# Designing a minibinder against a DNA ligase D phosphoesterase domain

The target is a DNA ligase D 3'-phosphoesterase domain-containing protein from Bdellovibrionota.

Target sequence: MALEKYRRKRDFSRTPEPASRIGRPIKGADPEEPFFVVQEHHASRLHYDFRLEAEGVLKSWAIPKEPLQDPYVKRLAIETEDHPLEYGSFSGRIPEGEYGAGTVSIWDRGTYRNLMAKKRHPKTLAESMRDGHIEIFLKGKRMKGAFALVRTGEERGKAQWILVKMWDAYVRSSTARAA

Starting binder: EEESYRDLMKELTDFFYNYEGDNEESYRELKEFYRKFAKLLRQYRKEGRDEKEIKRLRQRVRILKILLRLMRNDDQ

The two are predicted to dock like this:
């Protein structure tokens, strides 16, 4: 069943997280404008949960460090279990003792376009994930423009990716770039 | 020689975990990984290794090439 890993990790009598109902699509009649969200999660370690709506679920990655608009900064992104679409609106406290205990807030949200869909050999997001190379255009308040996710390996049964800001008009100068 | 893939993958994983940003040194290190995996791919083909092993290694080489391109994007 879809979302089986999500449900198995949680006790819905103890957590306010959505119970993984298969819900309505987040976006209306425009399939080229699916939803993305980045949730800031203050758990035992601060991290950012990056999620892309695809095929009725939220494809998800945990990113230990804040995403940047800087092409010179690559971010580790660990693929995690799919989440229900309703989770994209979740903010609140997950009680101590539960999986992922801590506070969750919305760090960024918006829509995205799949840049691989317009290439000479078009690919869906699912195909791009299988190939280990995703290119998307994000329309968020913080994350804007072209980003790539590139699968670099696997550790402890979890796929390891790198999130990359691609060069475009939305690049911001980085103070980490010394002379 | 059978552990060369595992050793290289462990080193590459550590490289990305410790990655602090793009610079000439990190670019050179990534290029060296690309060369090592490409050499291993040629060796596996010469040895007539299993198709699944060849495909996995080819995909690794492809991914590293993509990453190198993204690091040197057409900003010059």
């Amino acid at each position: 069943m879809a979302l089986e890993k999500y449900r198995r990790k949680r006790d819905f009598s103890r957590t306010p997280e959505p119970a993984s109902r298969i819900g309505r699509p987040i976006k209306g009649a425009d399939p080229e404008e699916p939803f993305f969200v980045v949730q800031e999660h203050h758990a035992s370690r601060l991290h950012y949960d990056f999620r892309l709506e695809a095929e009725g679920v939220l494809k998800s990655w945990a990113i230990p460090k804040e995403p940047l608009q800087d092409p010179y900064v690559k971010r580790l992104a660990i693929e995690t279990e799919d989440h229900p679409l309703e989770y994209g609106s979740f903010s609140g406290r997950i009680p101590e003792g539960e999986y992922g205990a801590g506070t969750v807030s919305i760090w960024d949200r918006g829509t995205y376009r799949n840049l691989m869909a317009k290439k000479r050999h078009p690919k869906t997001l699912a195909e791009s994930m299988r190939d280990g190379h995703i290119e998307i255009f994000l329309k968020g308040k913080r994350m804007k423009g072209a980003f790539a996710l590139v699968r670099t390996g696997e550790e402890r049964g979890k796929a390891q990716w790198i999130l990359v800001k691609m060069w475009d008009a939305y690049v911001r100068s980085s103070t980490a770039r010394a002379a | 020689e059978e552990e060369s893939y595992r050793d290289l993958m462990k080193e590459l994983t550590d490289f990305f975990y410790n990655y602090e940003g793009d610079n000439e040194e990190s670019y050179r290190e990534l290029k060296e990984f690309y060369r090592k995996f490409a050499k291993l791919l040629r060796q596996y083909r010469k040895e007539g290794r299993d198709e699944k092993e060849i495909k996995r290694l080819r995909q690794r080489v492809r991914i590293l090439k993509i990453l190198l391109r993204l690091m040197r994007n057409d900003d010059q």

All structures and binding outcomes here are computer predictions, not measurements.

## Helix 3 and the tail beyond it

The first candidate is R62->K/N73->R. In the starting design, our baseline, binder R62 in helix 3 hydrogen-bonds to the backbone of target D131 and sits near the like-charged target K123. N73, in the tail, rests on target W167. This variant is thought to bind about as well, so the baseline stays. K62 loses the hydrogen bond, while R73 keeps the W167 contact and adds a bond to target Y72, changes that may offset each other.

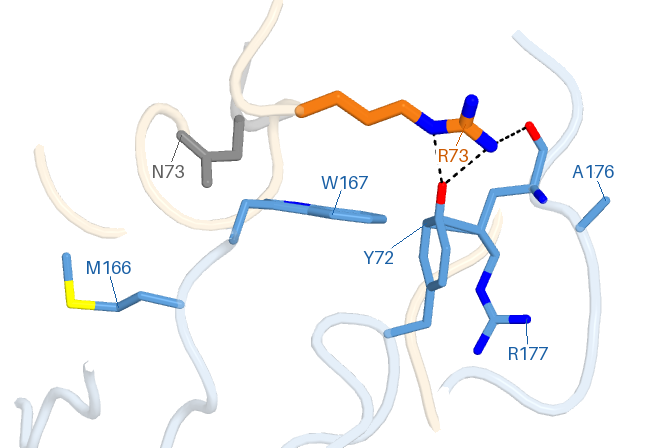
N73->R near target Y72 and W167, with the old side chain gray, the new one orange and target residues blue. Throughout, dashed lines are the polar contacts of just the one model drawn; the description keeps to bonds found in a majority of the models.

D75->L replaces a tail residue that has no lasting contact with the target. Predicted binding is essentially unchanged, and the mutation is not kept. L75 is no more engaged than the aspartate, although binder R60 gains a hydrogen bond to the backbone of target R151.

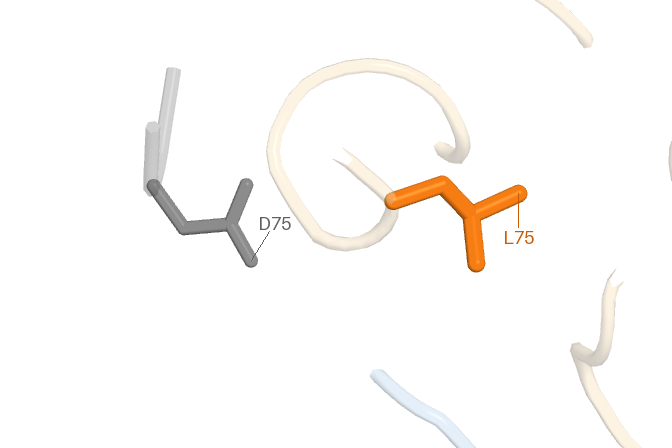
D75->L, with the old binder laid onto the new pose and no target residue close enough to draw.

R62->Q/L70->M revisits R62 and also changes L70, which lies against target V164 and M166. With both in the sequence, affinity is expected to be lower. The binder cannot be placed reliably, so there are no new contacts to read. Since lysine was tolerated at 62, a poorer fit of methionine at 70 is plausible, but neither mutation is isolated.

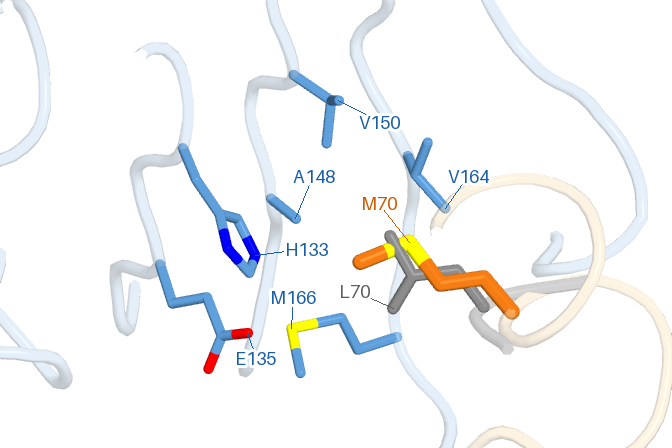
L70->M near target A148, V150, V164 and M166.

In L67->K/R69->K, the original leucine contacts target V150, and the arginine only grazes target H133 and E135. The pair leaves a much weaker predicted binder, with an uncertain placement. Putting a charge against a nonpolar valine is the likelier cause, as the other swap is conservative.

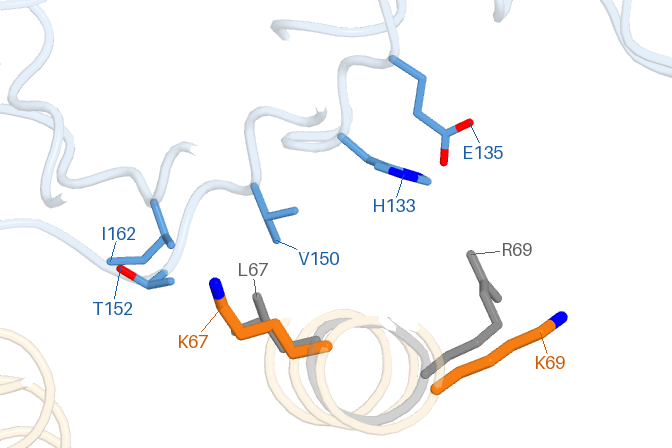
L67->K/R69->K laid onto the earlier design's pose, near target H133, E135 and V150.

N73->E/D75->L combines a change at the contact with target W167 and the tail mutation seen before. Given these, the model expects diminished binding and offers no dependable pose. D75->L was neutral alone, which points to E73. A carboxylate may suit the tryptophan less well than asparagine or arginine does.

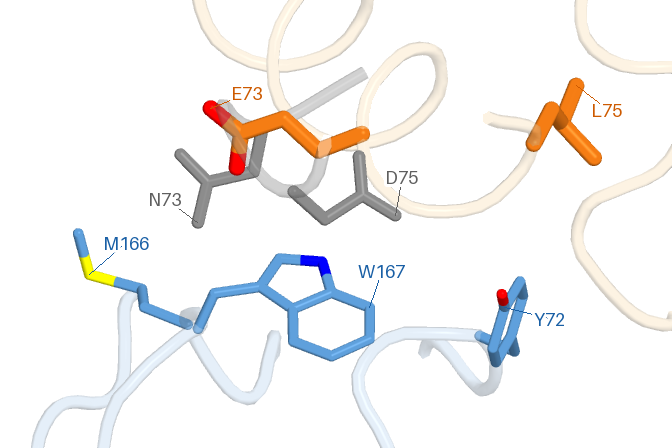
N73->E/D75->L near target Y72, M166 and W167.

R60->N/N73->T alters R60, which hydrogen-bonds to the backbone of target T152, along with the same W167 contact. In the predictions, this appears to compromise binding, and the docking is unresolved. Asparagine may be too short to stand in for arginine, though T73 could also be responsible.

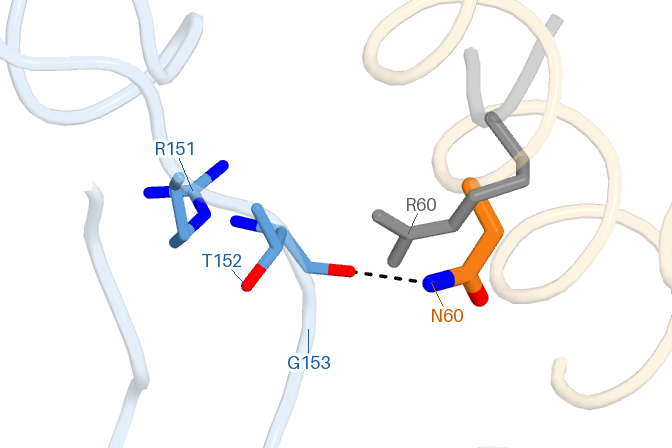
R60->N near target R151, T152 and G153.

L67->R changes only the leucine that meets target V150. The variant is thought to be less able to bind, and no trustworthy pose emerges. Both positive residues tried at 67 accompany a loss, suggesting that this part of the target's strands needs a nonpolar partner.

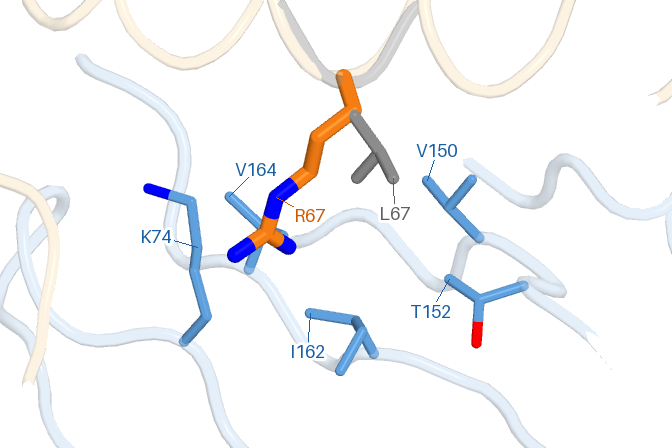
L67->R laid onto the earlier design's pose, near target V150, I162 and V164.

## The loop after helix 1

The baseline is still the starting design when D22->A is tried. Binder D22 leans on target Y72, shares a backbone-to-backbone hydrogen bond with it, and forms a salt bridge with target K74. Binding after the mutation is tentatively predicted to be unchanged, and it is not kept. A22 merely brushes Y72 and K74, and binder L70 loses contact with target V164. The salt bridge seems dispensable, perhaps because water competes well for such charges.

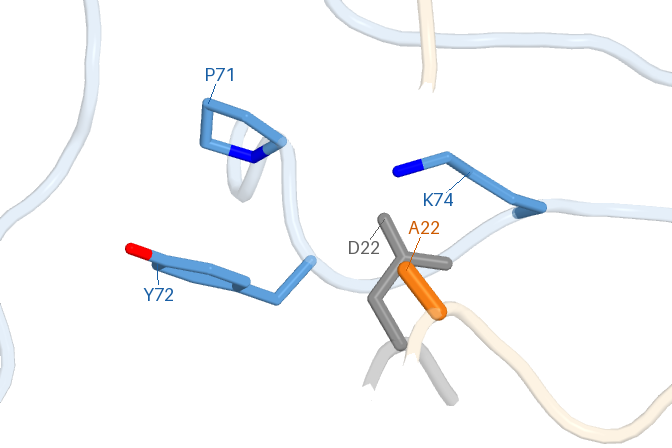
D22->A beside target P71, Y72 and K74.

D22->V replaces the same aspartate, at target Y72 and K74, with a branched nonpolar residue. Now affinity is expected to be far higher, and this becomes the baseline. V22 keeps the backbone bond to Y72 and nestles against both Y72 and K74. Binder F16 gains contact with K74, Y19 trades its packing there for a backbone hydrogen bond, and the T13 backbone bonds to target Q160, while L70 again loses target V164. Valine probably covers the tyrosine ring and the lysine's hydrocarbon stem in a way alanine is too small to do.

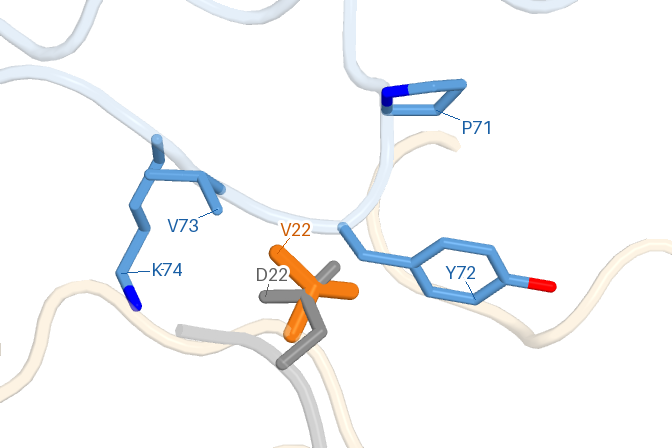
D22->V beside target Y72, V73 and K74.

## Helix 3 and the loop against the target

I63->Y/I66->L changes binder I63, which sits on target G132 and V150, and I66, which sits on target H133. The result is a far weaker predicted binder that cannot be positioned with confidence. Tyrosine may be too bulky at 63, and leucine's different branching may also fit poorly at 66.

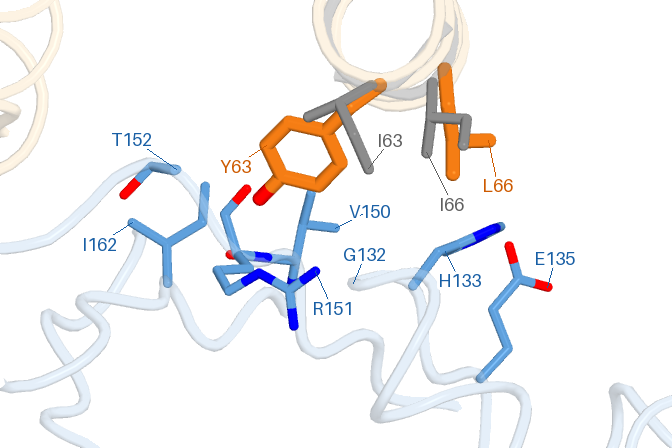
I63->Y/I66->L laid onto the earlier design's pose, near target G132, H133 and V150.

Next is E20->I/L70->F. Binder E20 forms salt bridges with target K65 and R75 and a backbone bond with target K74, while L70 now touches target A148 and M166. The model expects sharply diminished binding, with no settled pose. Isoleucine cannot pair with those positive charges, and phenylalanine may crowd the leucine's site, so either could account for the loss.

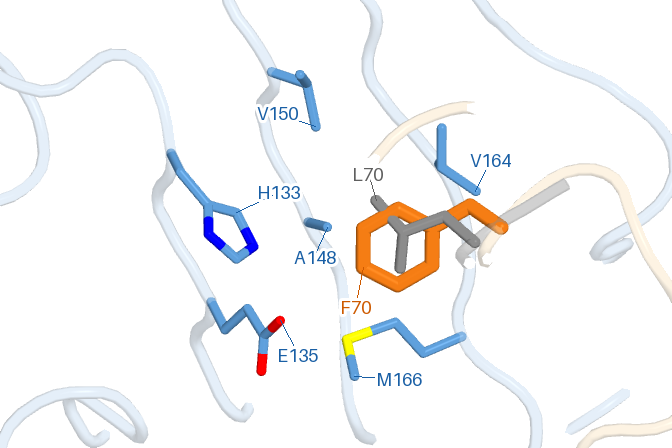
L70->F near target A148, V150, V164 and M166.

## Helices 1 and 3 around the target's strands

M9->Q/L12->M changes helix 1, where M9 skims target T152 and G153, and L12 only just reaches T152. The pair appears to boost predicted binding and joins V22 in the baseline. Q9 hydrogen-bonds to the T152 backbone, and M12 settles against that residue. An amide and a longer, flexible side chain seem to turn marginal contacts into useful ones, though their separate contributions are unknown.

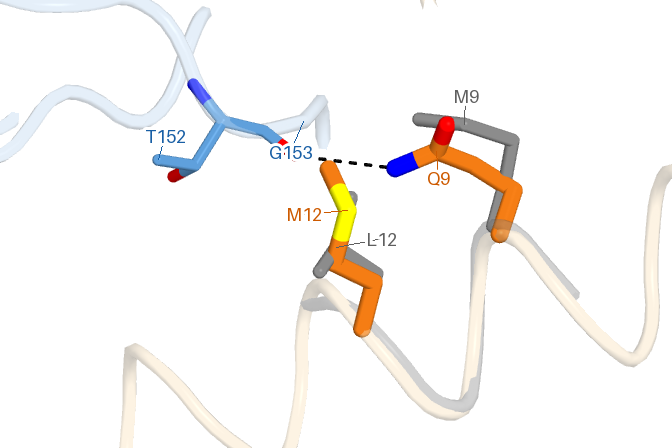
M9->Q/L12->M beside target T152 and G153.

T13->L/R60->A replaces T13, whose backbone bonds to target Q160, and R60, which in this baseline bonds to the backbone of target R151. The variant is thought to be much less able to bind. L13 only grazes target T152, and A60 makes no persistent contact. Binder Q9 and M12 also lose T152, and E20 loses target V73, suggesting that the binder has shifted as a whole.

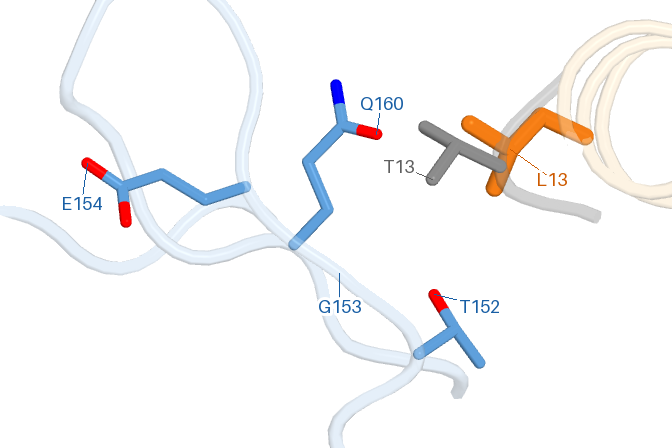
T13->L near target T152, G153 and Q160.

R62->Y changes a residue that by now has no consistent target contact. The tentative prediction is unchanged binding, so R62 stays. Y62 finds no partner either, and binder D14 comes near the like-charged target E155. Position 62 seems to contribute little.

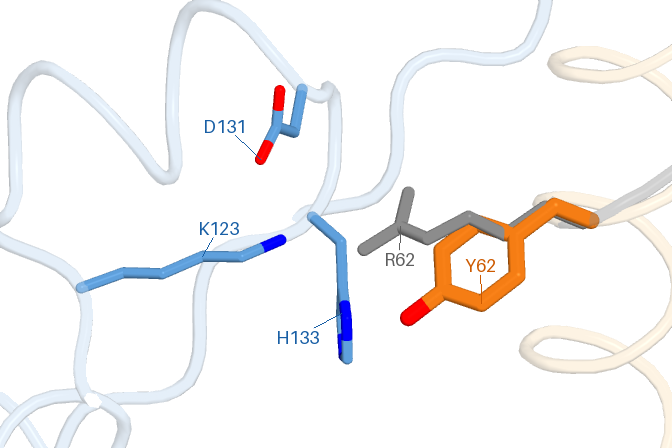
R62->Y near target K123, D131 and H133.

Y17->L/R69->L removes a ring that rests on target L76 and an arginine that now forms a salt bridge with target E135. With these in place, affinity is expected to be much lower. L17 makes only glancing contact with target L76 and Q160, and L69 makes none that lasts. Binder M12, T13 and E20 lose their contacts with target T152, Q160 and V73, respectively. Leucine probably lacks the reach needed at 17, the charge needed at 69, or both.

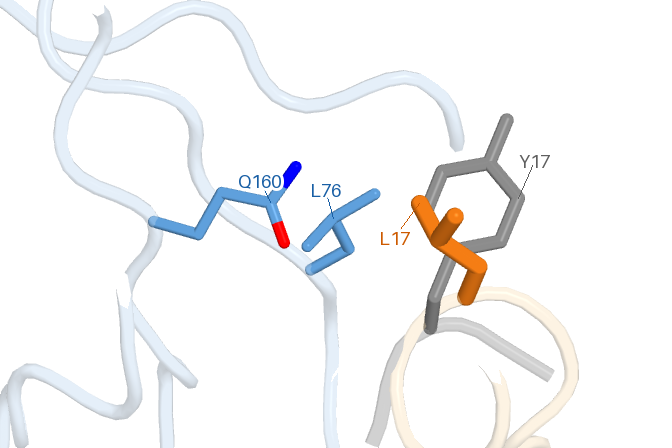
Y17->L near target L76 and Q160.

F16->Y adds a hydroxyl to the ring that lies against target K74, T152 and I162. This leaves a far weaker predicted binder. Y16 retains only T152. Binder R60 gains a bond to the T152 backbone, but T13 and Y19 lose their backbone bonds to target Q160 and K74, and E20 loses target V73. The site probably has neither room nor a partner for the hydroxyl, so the ring and its neighbors are displaced.

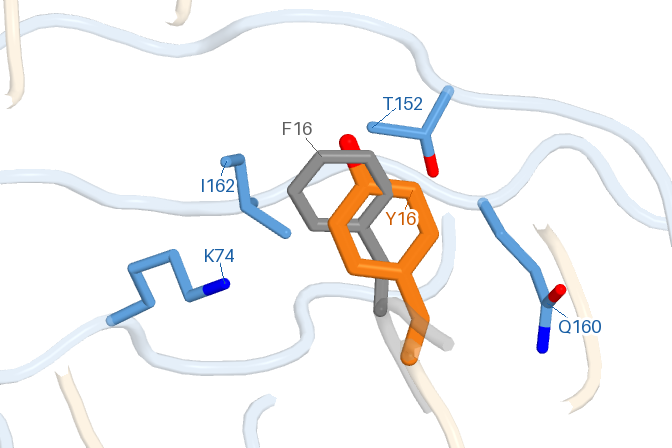
F16->Y among target K74, T152, Q160 and I162.

I66->P/L70->F alters the helix 3 residues that touch target H133 and target A148 and M166, respectively. The model expects greatly diminished binding and cannot dock the binder reliably. Proline tends to break helices, making it a likely cause. F70 has now appeared in two large predicted losses, but never alone.

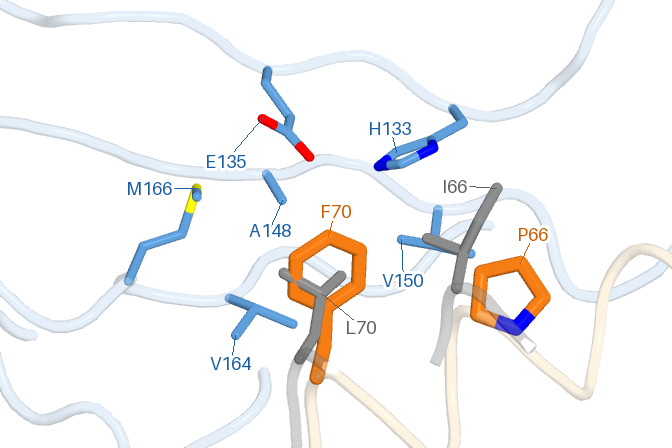
I66->P/L70->F near target H133, A148 and M166.

K10->Q/I63->N changes K10, which has no stable target contact, and I63, which lies on target G132 and V150. In the predictions this appears to strengthen binding, and both mutations are kept. Q10 just reaches target E155. N63 still touches V150 and adds hydrogen bonds to the backbones of target D131 and R151. Binder Q59 gains bonds to target R130 and R151, and T13 now reaches target Q160 through its side chain instead of its backbone, while R60 loses its R151 bond and L67 leaves V150. A compact amide may satisfy the target's backbone where tyrosine would not fit, although Q10 could share the credit.

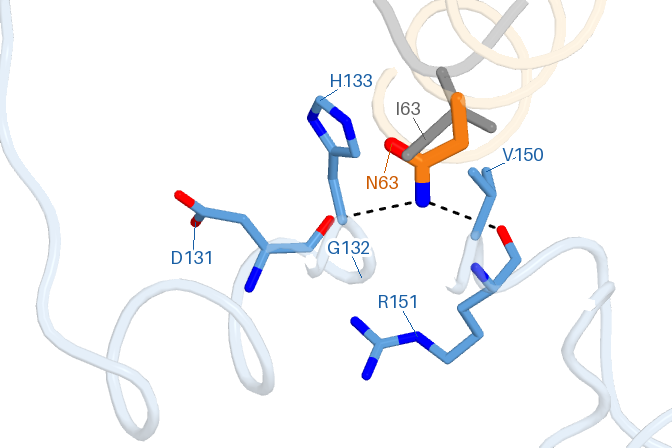
I63->N among target D131, G132, V150 and R151.

## What this target wants from a binder

The best design carries M9->Q/K10->Q/L12->M/D22->V/I63->N. It is predicted to bind far better than the starting design, with a confidently modelled interface.

Final binder: EEESYRDLQQEMTDFFYNYEGVNEESYRELKEFYRKFAKLLRQYRKEGRDEKEIKRLRQRVRNLKILLRLMRNDDQ

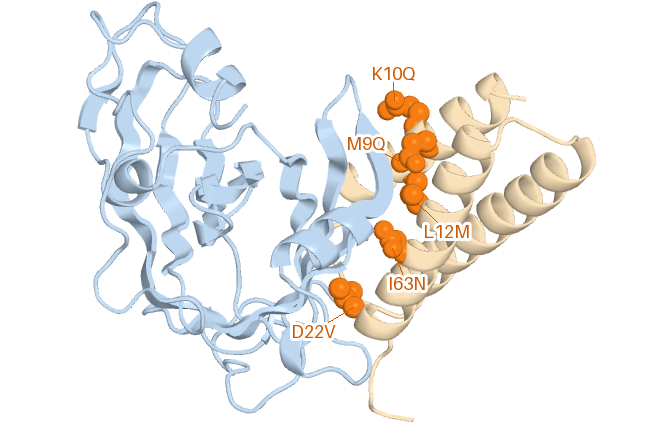
The final complex, with the target pale blue, the binder pale orange and the side chains that differ from the start as orange spheres.

The predictions favor nonpolar side chains of closely matched size across the target's strands. Binder F16 meets target K74, T152 and I162, and Y17 covers target L76. From helix 3, I66 meets target H133, L67 ends up on target I162, and L70 rests on target A148 and M166.

At the target loop around Y72 and K74, they favor backbone hydrogen bonds from binder residues 19 to 22 and a valine at 22, the clearest gain from a single mutation. The acidic E20 pairs with target K65 and R75. Around target R130, D131, R151 and T152, the favored designs offer polar groups to the target's backbone through binder Q9, Q59, R60 and N63. Binder M12 against target T152 and T13 at target Q160 complete the contact from helix 1.

The predictions argue against a hydroxyl on the ring at 16, a positive charge at 67 and, probably, an acid at 73. On the weaker evidence of paired mutations, they also discourage bulky rings at 63 and 70, proline at 66, a shorter residue at 60, and the loss of T13, Y17, E20 or R69. Positions 62 and 75 tolerate some change but show no predicted gain from it.